# An antibody Fv against the glycine cleavage system H protein

The binder covers a surface of the bacterial glycine cleavage system H protein where helices, strands and loops meet, mixing hydrophobic and charged side chains. All structures and outcomes here are computed rather than measured, so every binding effect is a prediction.

Target sequence: MAQYEIPQGLYYTRDHAWVKVEGNTIRIGITDFMQKLAGEITFIRIPRVGKTLAAGATLSSIQSGKWAGKIQVPLAGKVLAVNSELPGNPKLLNSDSYGAGWICVMEPDNLAAGLQDLIHGDDADKFFTEEHAKFAKPE

Starting binder: VH: EVQLVQSGAEVKKPGSSVKVSCKASGYTSDAGIIHWVRQAPGQGLEWIGEIFIYFGWYKYNQKFKDRATLTVDKSTSTAYMELSSLRSEDTAVYYCARSGYREERRILKVWGQGTLVTVSS VL: DIQMTQSPSSVSASVGDRVTITCKASQSISTNLAWYQQKPGKSPKLLIYKAGTLASGVPSRFSDSGSGTDFTLTISSLQPEDFATYFCQQSYDSPWTFGGGTKVEIK

Predicted starting complex, target first:
């Protein structure tokens, strides 16, 4: 069951974005669980610095050998910085999803309100346990 | 015990679009993959693409990439296939079918009842 | 795309007959082949997959053999409910592709 890495101190969406609070900003990436299910990621389109995004809007488009998909914005806000290494080395999302595989930094419209809907702490352990169970059964 | 129920038959004019729904019922609203397959009258089966219900991830047959759009509404366990720029050769029964995620992801275990789409001038 | 060539296109047979249907892939697909049965007006039904695994509820008179490019579905003793069209399908590489079908008809 410890097949997937779950760092302490992060917030999560049900769509498997992680959120790290860094003062008044947030850093965003995808969970280890999500990258393992996606397989080797071969393409990512990162957001543009300065863009204002609504919660649930498209943060990034990704592709792997198996899938194409989108990563959703966890909190509404403005993009302050992006990981410019990702387009040239998208496998960082696989190899270091919580570290070098970060996607962007945002300034949220309302950090405190936005965090209320996110999963963290003991609820994160429960969430990932439930997620693992959904995909553990033989087919 | 998964059942797939599709929307009803449609008659469309060339150049228009159609959107077919496929609602999953039973206990598997999470880890399944919905495939779309069509069958023209008297013809074989043609795979259009697939969508992973849980994450909304998709893959298209390149033949349909520019005209097909696969989406999912996770809150209702409903997958959608939209086909645009319809032509008479798009007249077919459109099926949704479900595969599992792991070892059985390569097989179409459960099929919807089919949706006849007729494209006529 | 991997082309699946299925033969014959139709066969007339009697109850009790042995029926053999072949499916050839344009390249090796290892064991990634499935067989489906389709009756008129109905959706396809999975019969066999992954080199001889019977789907739930499928009678043992259905079997398959093959690996690589050449595959065979056999119905050892045809029953009245087996008159249908049969399709092979490869799932080795995208797009997934089907054979053209084999209609099994009453004599």
């Amino acid at each position: 069951m410890a097949q997937y890495e779950i760092p302490q101190g992060l917030y999560y969406t049900r769509d498997h974005a992680w959120v790290k609070v860094e003062g008044n900003t947030i850093r965003i990436g995808i969970t280890d669980f999500m990258q393992k299910l996606a397989g080797e990621i071969t393409f990512i389109r990162i957001p543009r610095v300065g863009k204002t995004l609504a919660a649930g809007a498209t943060l990034s488009s990704i592709q792997s050998g198996k899938w194409a998909g989108k990563i959703q914005v966890p909190l509404a806000g403005k993009v302050l910085a992006v990981n410019s290494e990702l387009p040239g080395n998208p496998k960082l999302l696989n190899s270091d999803s919580y570290g070098a595989g970060w996607i962007c930094v945002m300034e949220p419209d309302n950090l405190a309100a936005g965090l209320q809907d996110l999963i963290h702490g003991d609820d994160a352990d429960k969430f990932f346990t439930e997620e693992h169970a959904k995909f553990a059964k033989p087919e | 015990e998964v059942q797939l129920v599709q929307s009803g038959a449609e008659v469309k004019k060339p150049g228009s679009s159609v959107k077919v729904s496929c609602k999953a019922s039973g206990y598997t609203s999470d880890a399944g993959i919905i495939h779309w397959v069509r069958q023209a009258p008297g013809q074989g089966l043609e795979w259009i693409g697939e969508i992973f219900i849980y994450f909304g991830w998709y893959k298209y047959n390149q033949k349909f990439k520019d005209r097909a759009t696969l989406t999912v509404d996770k809150s209702t366990s409903t997958a959608y296939m939209e086909l645009s720029s319809l032509r008479s050769e798009d007249t077919a029964v459109y099926y949704c079918a479900r595969s599992g995620y792991r070892e059985e992801r390569r097989i179409l275990k459960v099929w919807g009842q089919g949706t006849l789409v007729t494209v006529s001038s | 795309d991997i082309q699946m060539t299925q033969s014959p296109s139709s066969v007339s047979a009697s109850v009790g007959d042995r029926v053999t249907i072949t499916c050839k892939a344009s390249q090796s697909i290892s064991t990634n082949l499935a067989w489906y049965q389709q009756k008129p007006g109905k959706s396809p039904k999975l019969l066999i997959y992954k080199a001889g695994t019977l789907a739930s509820g499928v009678p043992s008179r259905f079997s398959d053999s093959g690996s690589g490019t050449d595959f065979t579905l056999t119905i050892s003793s045809l029953q009245p409910e087996d008159f249908a069209t049969y399709f092979c399908q490869q799932s080795y590489d995208s797009p997934w592709t089907f054979g053209g079908g084999t209609k099994v008809e009453i004599k």

The prefixes H: and L: mark the binder's heavy and light chains, and unprefixed residues belong to the target. Numbering runs sequentially along each chain. Each trial is compared with the baseline, the best design so far.

## CDR-H2 and the surface around Trp67

Which way does H:E50D move binding? Predicted binding deteriorates. H:Glu50 rests against Trp67, whereas the aspartate variant cannot be placed reliably on the target. Aspartate keeps the charge but is one methylene shorter, so reach may matter here. Glutamate stays.

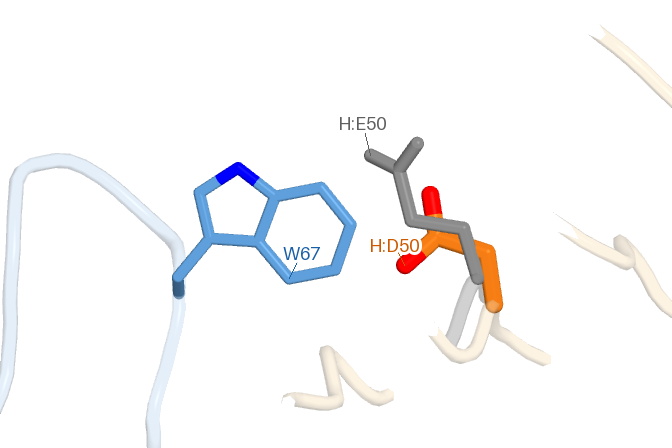
H:E50D beside Trp67, with the old side chain in gray, the new one in orange and the target in blue. Dashes in these pictures mark polar contacts in a single prediction; a bond that most other predictions lack is treated as absent in the text.

Would the H:W57M variant bind more weakly than the baseline, or more strongly? Far more weakly, the prediction says. H:Trp57 spreads its indole across Met34, Leu37, Ala38 and Trp67, and no convincing complex forms with methionine. A thin, flexible side chain probably cannot cover this hydrophobic patch as a broad ring does. Tryptophan is retained.

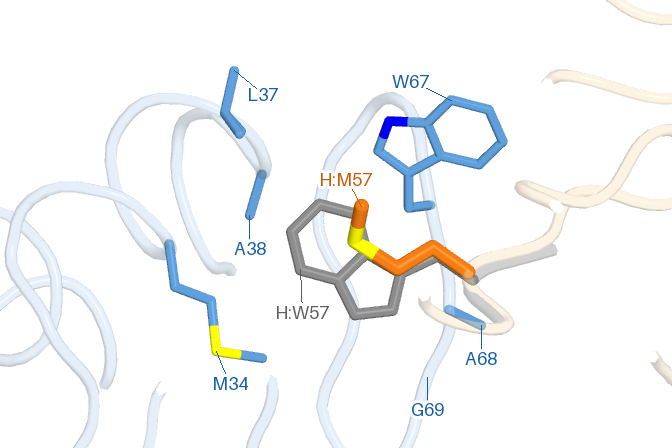
H:W57M overlaid on the baseline pose, near Met34, Leu37, Ala38 and Trp67.

Would you expect H:F52L with H:W57F to loosen the binder's hold? Yes, the modelled hold loosens greatly. H:Phe52 touches Trp67 and Phe135, next to the patch under H:Trp57, and the variant has no dependable placement. Both mutations shrink aromatic side chains and may leave gaps, but their effects cannot be separated. Neither is kept.

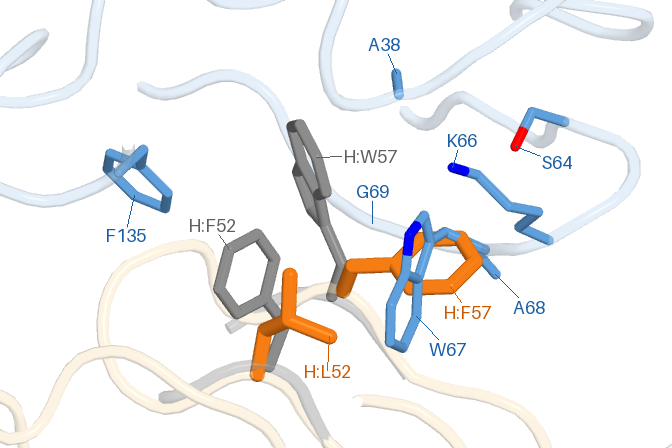
H:F52L and H:W57F overlaid on the baseline pose, near Ala38, Trp67 and Phe135.

Is the H:Y58V variant a weaker or stronger partner? Weaker, by prediction. H:Tyr58 lies against Ala68 and shares a backbone-to-backbone hydrogen bond with it. Valine could in principle keep that bond, but the variant's position is too uncertain to show what is lost. Tyrosine stays.

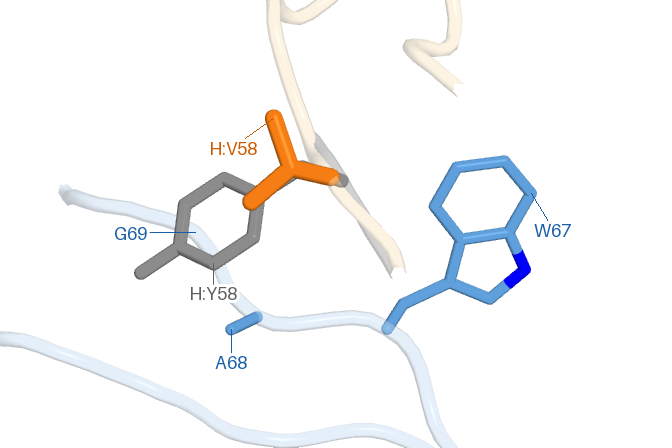
H:Y58V beside Trp67, Ala68 and Gly69.

In which direction does H:K59W shift binding? Computed binding improves. H:Lys59 hydrogen-bonds to the backbone of Gly65, while tryptophan instead lies across Gln63, Lys66, Trp67 and Ala68. The wider contact plausibly outweighs the lost bond in this setting. The mutation enters the baseline.

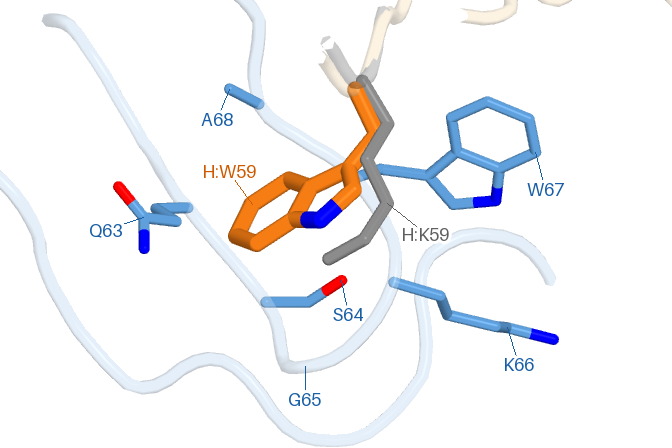
H:K59W beside the target stretch from Gln63 to Ala68.

## CDR-H2 and CDR-H3, from Lys66 to the target's C-terminus

Would H:Y54K with H:R105E make binding weaker or stronger? Stronger, as modelled. H:Tyr54 hydrogen-bonds to Glu131 and Lys134. Lysine instead forms a salt bridge with Glu131 and still touches Phe135, though it sits near the like charge of Lys134. H:Arg105 lies close to the positive Lys66, whereas glutamate meets Pro138 and Glu139 and hydrogen-bonds to the latter's backbone.

Elsewhere, H:Phe52 gains contact with Leu37 and H:Trp57 with Ile62 and Ala68, while H:Tyr101 loses a hydrogen bond to the Phe135 backbone. Better charge matching may explain the gain, though neither mutation can be credited alone. Both are carried forward.

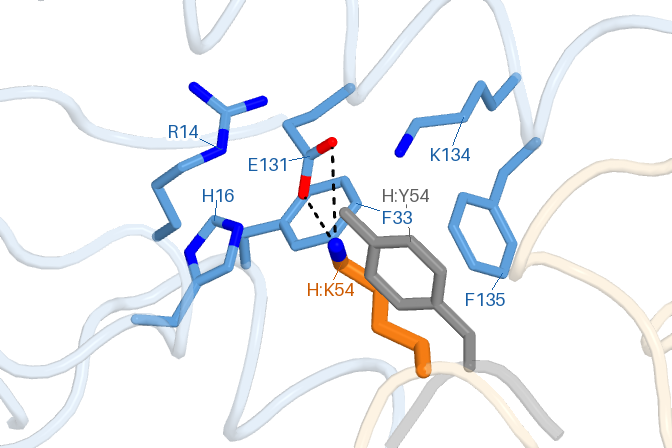
H:Y54K among Arg14, Glu131, Lys134 and Phe135.

Would you expect H:W59K, a return to lysine, to loosen the hold? No, it is predicted to tighten it. The ring's contacts with Gln63, Lys66 and Trp67 give way to the earlier hydrogen bond with the Gly65 backbone. These contacts do not explain why the preference reverses, although the two intervening mutations may contribute. Lysine rejoins the baseline.

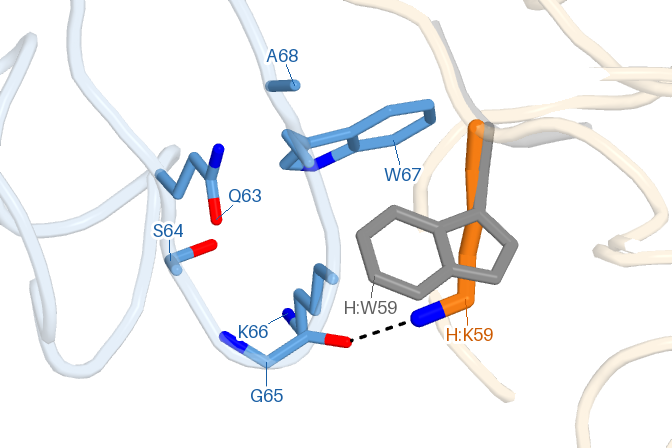
H:W59K beside Gln63, Gly65, Lys66 and Trp67.

Do H:W57M and H:E105R together make a weaker or stronger partner? A far weaker one, it appears from the model. In the baseline, H:Trp57 covers Met34, Leu37, Ala38, Ile62 and Trp67 through Gly69, and H:Glu105 touches Glu139. The variant finds no reliable fit. The earlier result with methionine alone suggests it could account for the loss, leaving arginine's share unknown. Both are dropped.

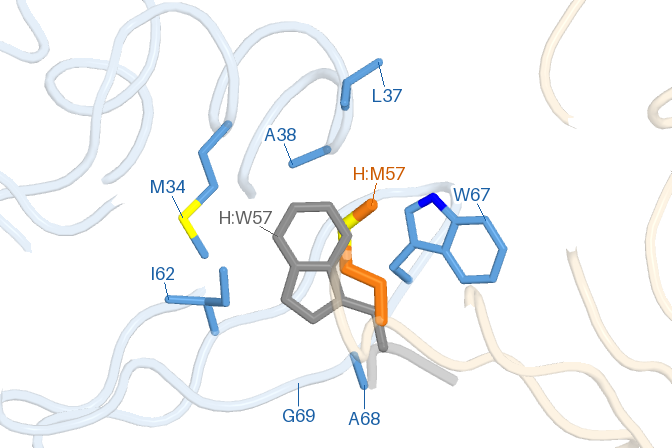
H:W57M overlaid on the baseline pose, near Met34, Leu37, Ile62 and Trp67.

Which way, if any, does H:K109R move binding? Predicted binding stays about the same. Lysine and arginine each only graze Glu139, so exchanging one positive side chain for another at this edge probably changes little. The baseline keeps lysine.

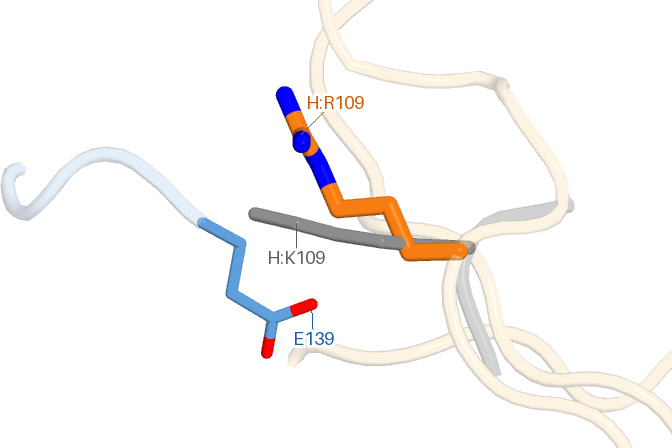
H:K109R beside Glu139.

## The strand at Ala68 and the patch around Leu37

Would the H:Y58T variant bind more weakly or more strongly? Probably neither, as the predictions are roughly equal. Threonine gives up tyrosine's packing against Ala68 but keeps the backbone hydrogen bond, and H:Arg102 gains a bond to the Phe135 backbone. The ring therefore seems dispensable here. Why the similarly shaped valine fares worse, in an earlier baseline, is unclear. Tyrosine remains.

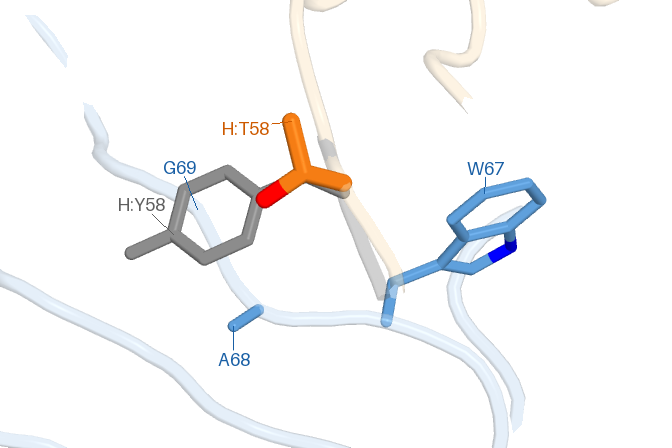
H:Y58T beside Trp67, Ala68 and Gly69.

Should H:F55R with H:Y58H loosen the hold? Yes, the computed hold is much looser. H:Phe55 nestles against His16, Phe33, Met34 and Leu37, and H:Tyr58 pairs with Ala68. The variant yields no trustworthy arrangement. Putting a charge into a largely nonpolar site is a plausible cost, but histidine may contribute too. The baseline is unchanged.

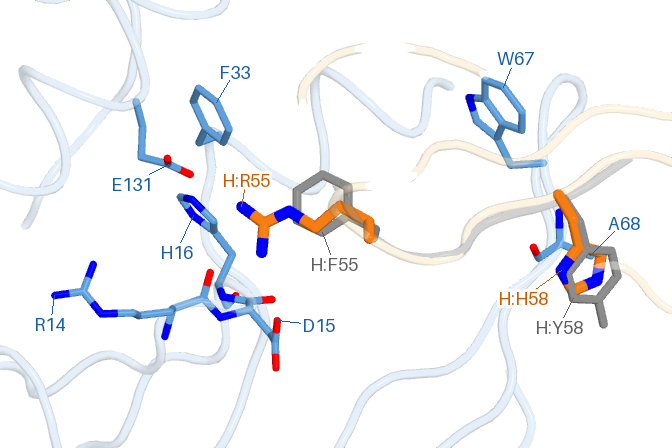
H:F55R and H:Y58H overlaid on the baseline pose, near His16, Phe33, Trp67 and Ala68.

Is the variant with H:K59N and H:Y101V a weaker or stronger partner? Stronger, the model suggests. Asparagine trades lysine's bond to Gly65 for contact with Lys66 and Trp67. Valine keeps tyrosine's contact with Phe135 but loses Leu37, and H:Arg106 now approaches the like-charged Lys66. These mixed changes do not clearly explain the gain or assign it to either mutation. Both join the baseline.

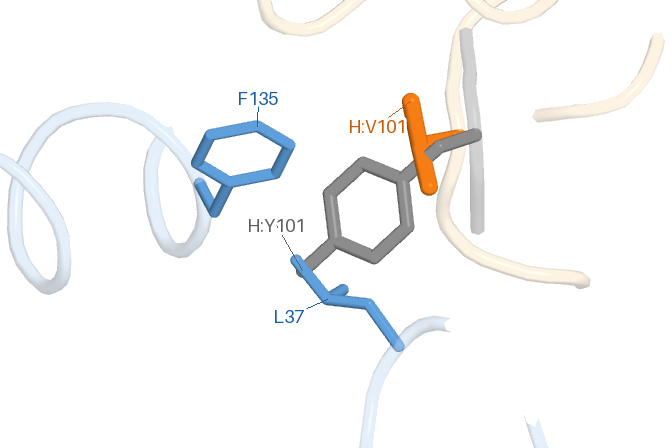
H:Y101V beside Leu37 and Phe135.

What direction does binding take with H:W57Y? It deteriorates sharply in the prediction. H:Trp57 spans Met34, Leu37 and Ala38 on one side and Trp67 through Gly69 on the other, while the tyrosine variant has no well-defined binding position. Being aromatic is apparently not enough, and the indole's size and shape probably matter. Tryptophan stays.

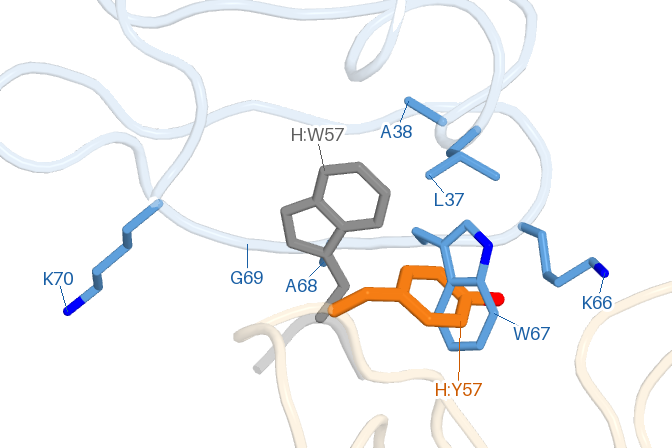
H:W57Y overlaid on the baseline pose, near Leu37, Ala38, Trp67 and Gly69.

Would H:I33V with H:Y58P weaken or strengthen binding? It is expected to weaken it greatly. H:Ile33, in CDR-H1, touches Trp67, and H:Tyr58 bonds to the Ala68 backbone. The variant's contacts cannot be read with confidence. Proline lacks an amide hydrogen and constrains the backbone, so it may disrupt that pairing, while the shorter valine may pack less well. Neither is isolated here, and neither is kept.

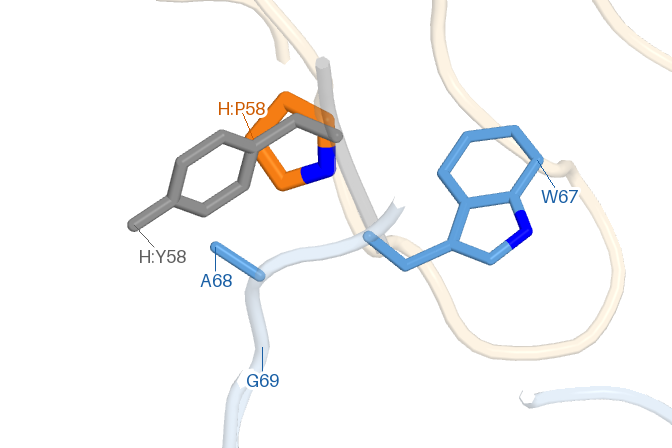
H:Y58P overlaid on the baseline pose, near Trp67, Ala68 and Gly69.

Would you expect H:E50R with H:W57Q to loosen the hold? Yes, and the predicted loss is large. Both original residues touch Trp67, with H:Trp57 also reaching the helix at Leu37, and no credible complex emerges after the change. One mutation reverses a charge and the other replaces the indole with a smaller polar group, so either could be costly. Both are set aside.

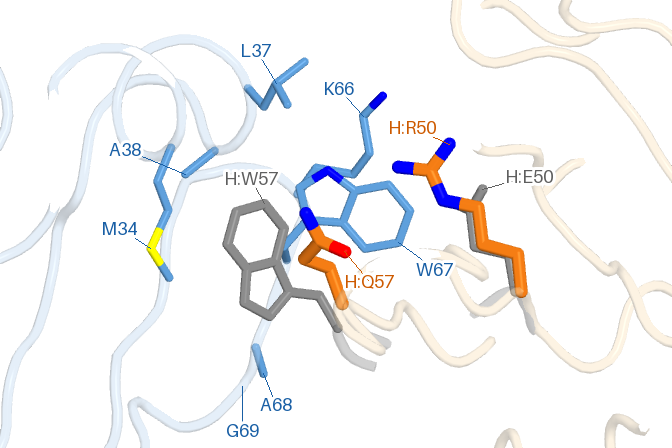
H:E50R and H:W57Q overlaid on the baseline pose, near Met34, Leu37, Lys66 and Trp67.

## The interface as a whole

The best design in the series carries H:Y54K, H:K59N, H:Y101V and H:R105E, and is predicted to bind far better than the starting binder.

Its sequence: VH: EVQLVQSGAEVKKPGSSVKVSCKASGYTSDAGIIHWVRQAPGQGLEWIGEIFIKFGWYNYNQKFKDRATLTVDKSTSTAYMELSSLRSEDTAVYYCARSGVREEERILKVWGQGTLVTVSS VL: DIQMTQSPSSVSASVGDRVTITCKASQSISTNLAWYQQKPGKSPKLLIYKAGTLASGVPSRFSDSGSGTDFTLTISSLQPEDFATYFCQQSYDSPWTFGGGTKVEIK

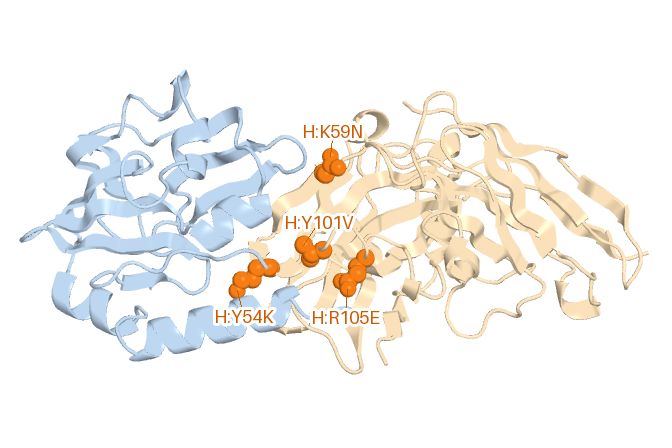
The whole final complex, with the target in pale blue, the binder in pale orange and the side chains that differ from the start as orange spheres.

The predictions favor a heavy-chain interface with an aromatic center. H:Trp57 bridges the helix at Leu37 and the stretch around Trp67, and every variant replacing it fares far worse. H:Phe52, H:Phe55 and H:Ile33 extend the nonpolar contact, although each is changed only alongside another residue. At H:50, glutamate is preferred to the shorter aspartate. H:58 pairs with the Ala68 backbone, a role that tyrosine and threonine both fill.

Around that center, the predictions favor H:Lys54, facing Glu131, together with H:Glu105 in place of an arginine near Lys66. They also favor the compact H:Asn59 and H:Val101 as a pair, though the preference at H:59 seems to depend on the rest of the design. They argue against shrinking the central aromatics and against valine at H:58. Less certainly, since the evidence comes from paired mutations, they also argue against arginine at H:50 or H:55 and proline at H:58.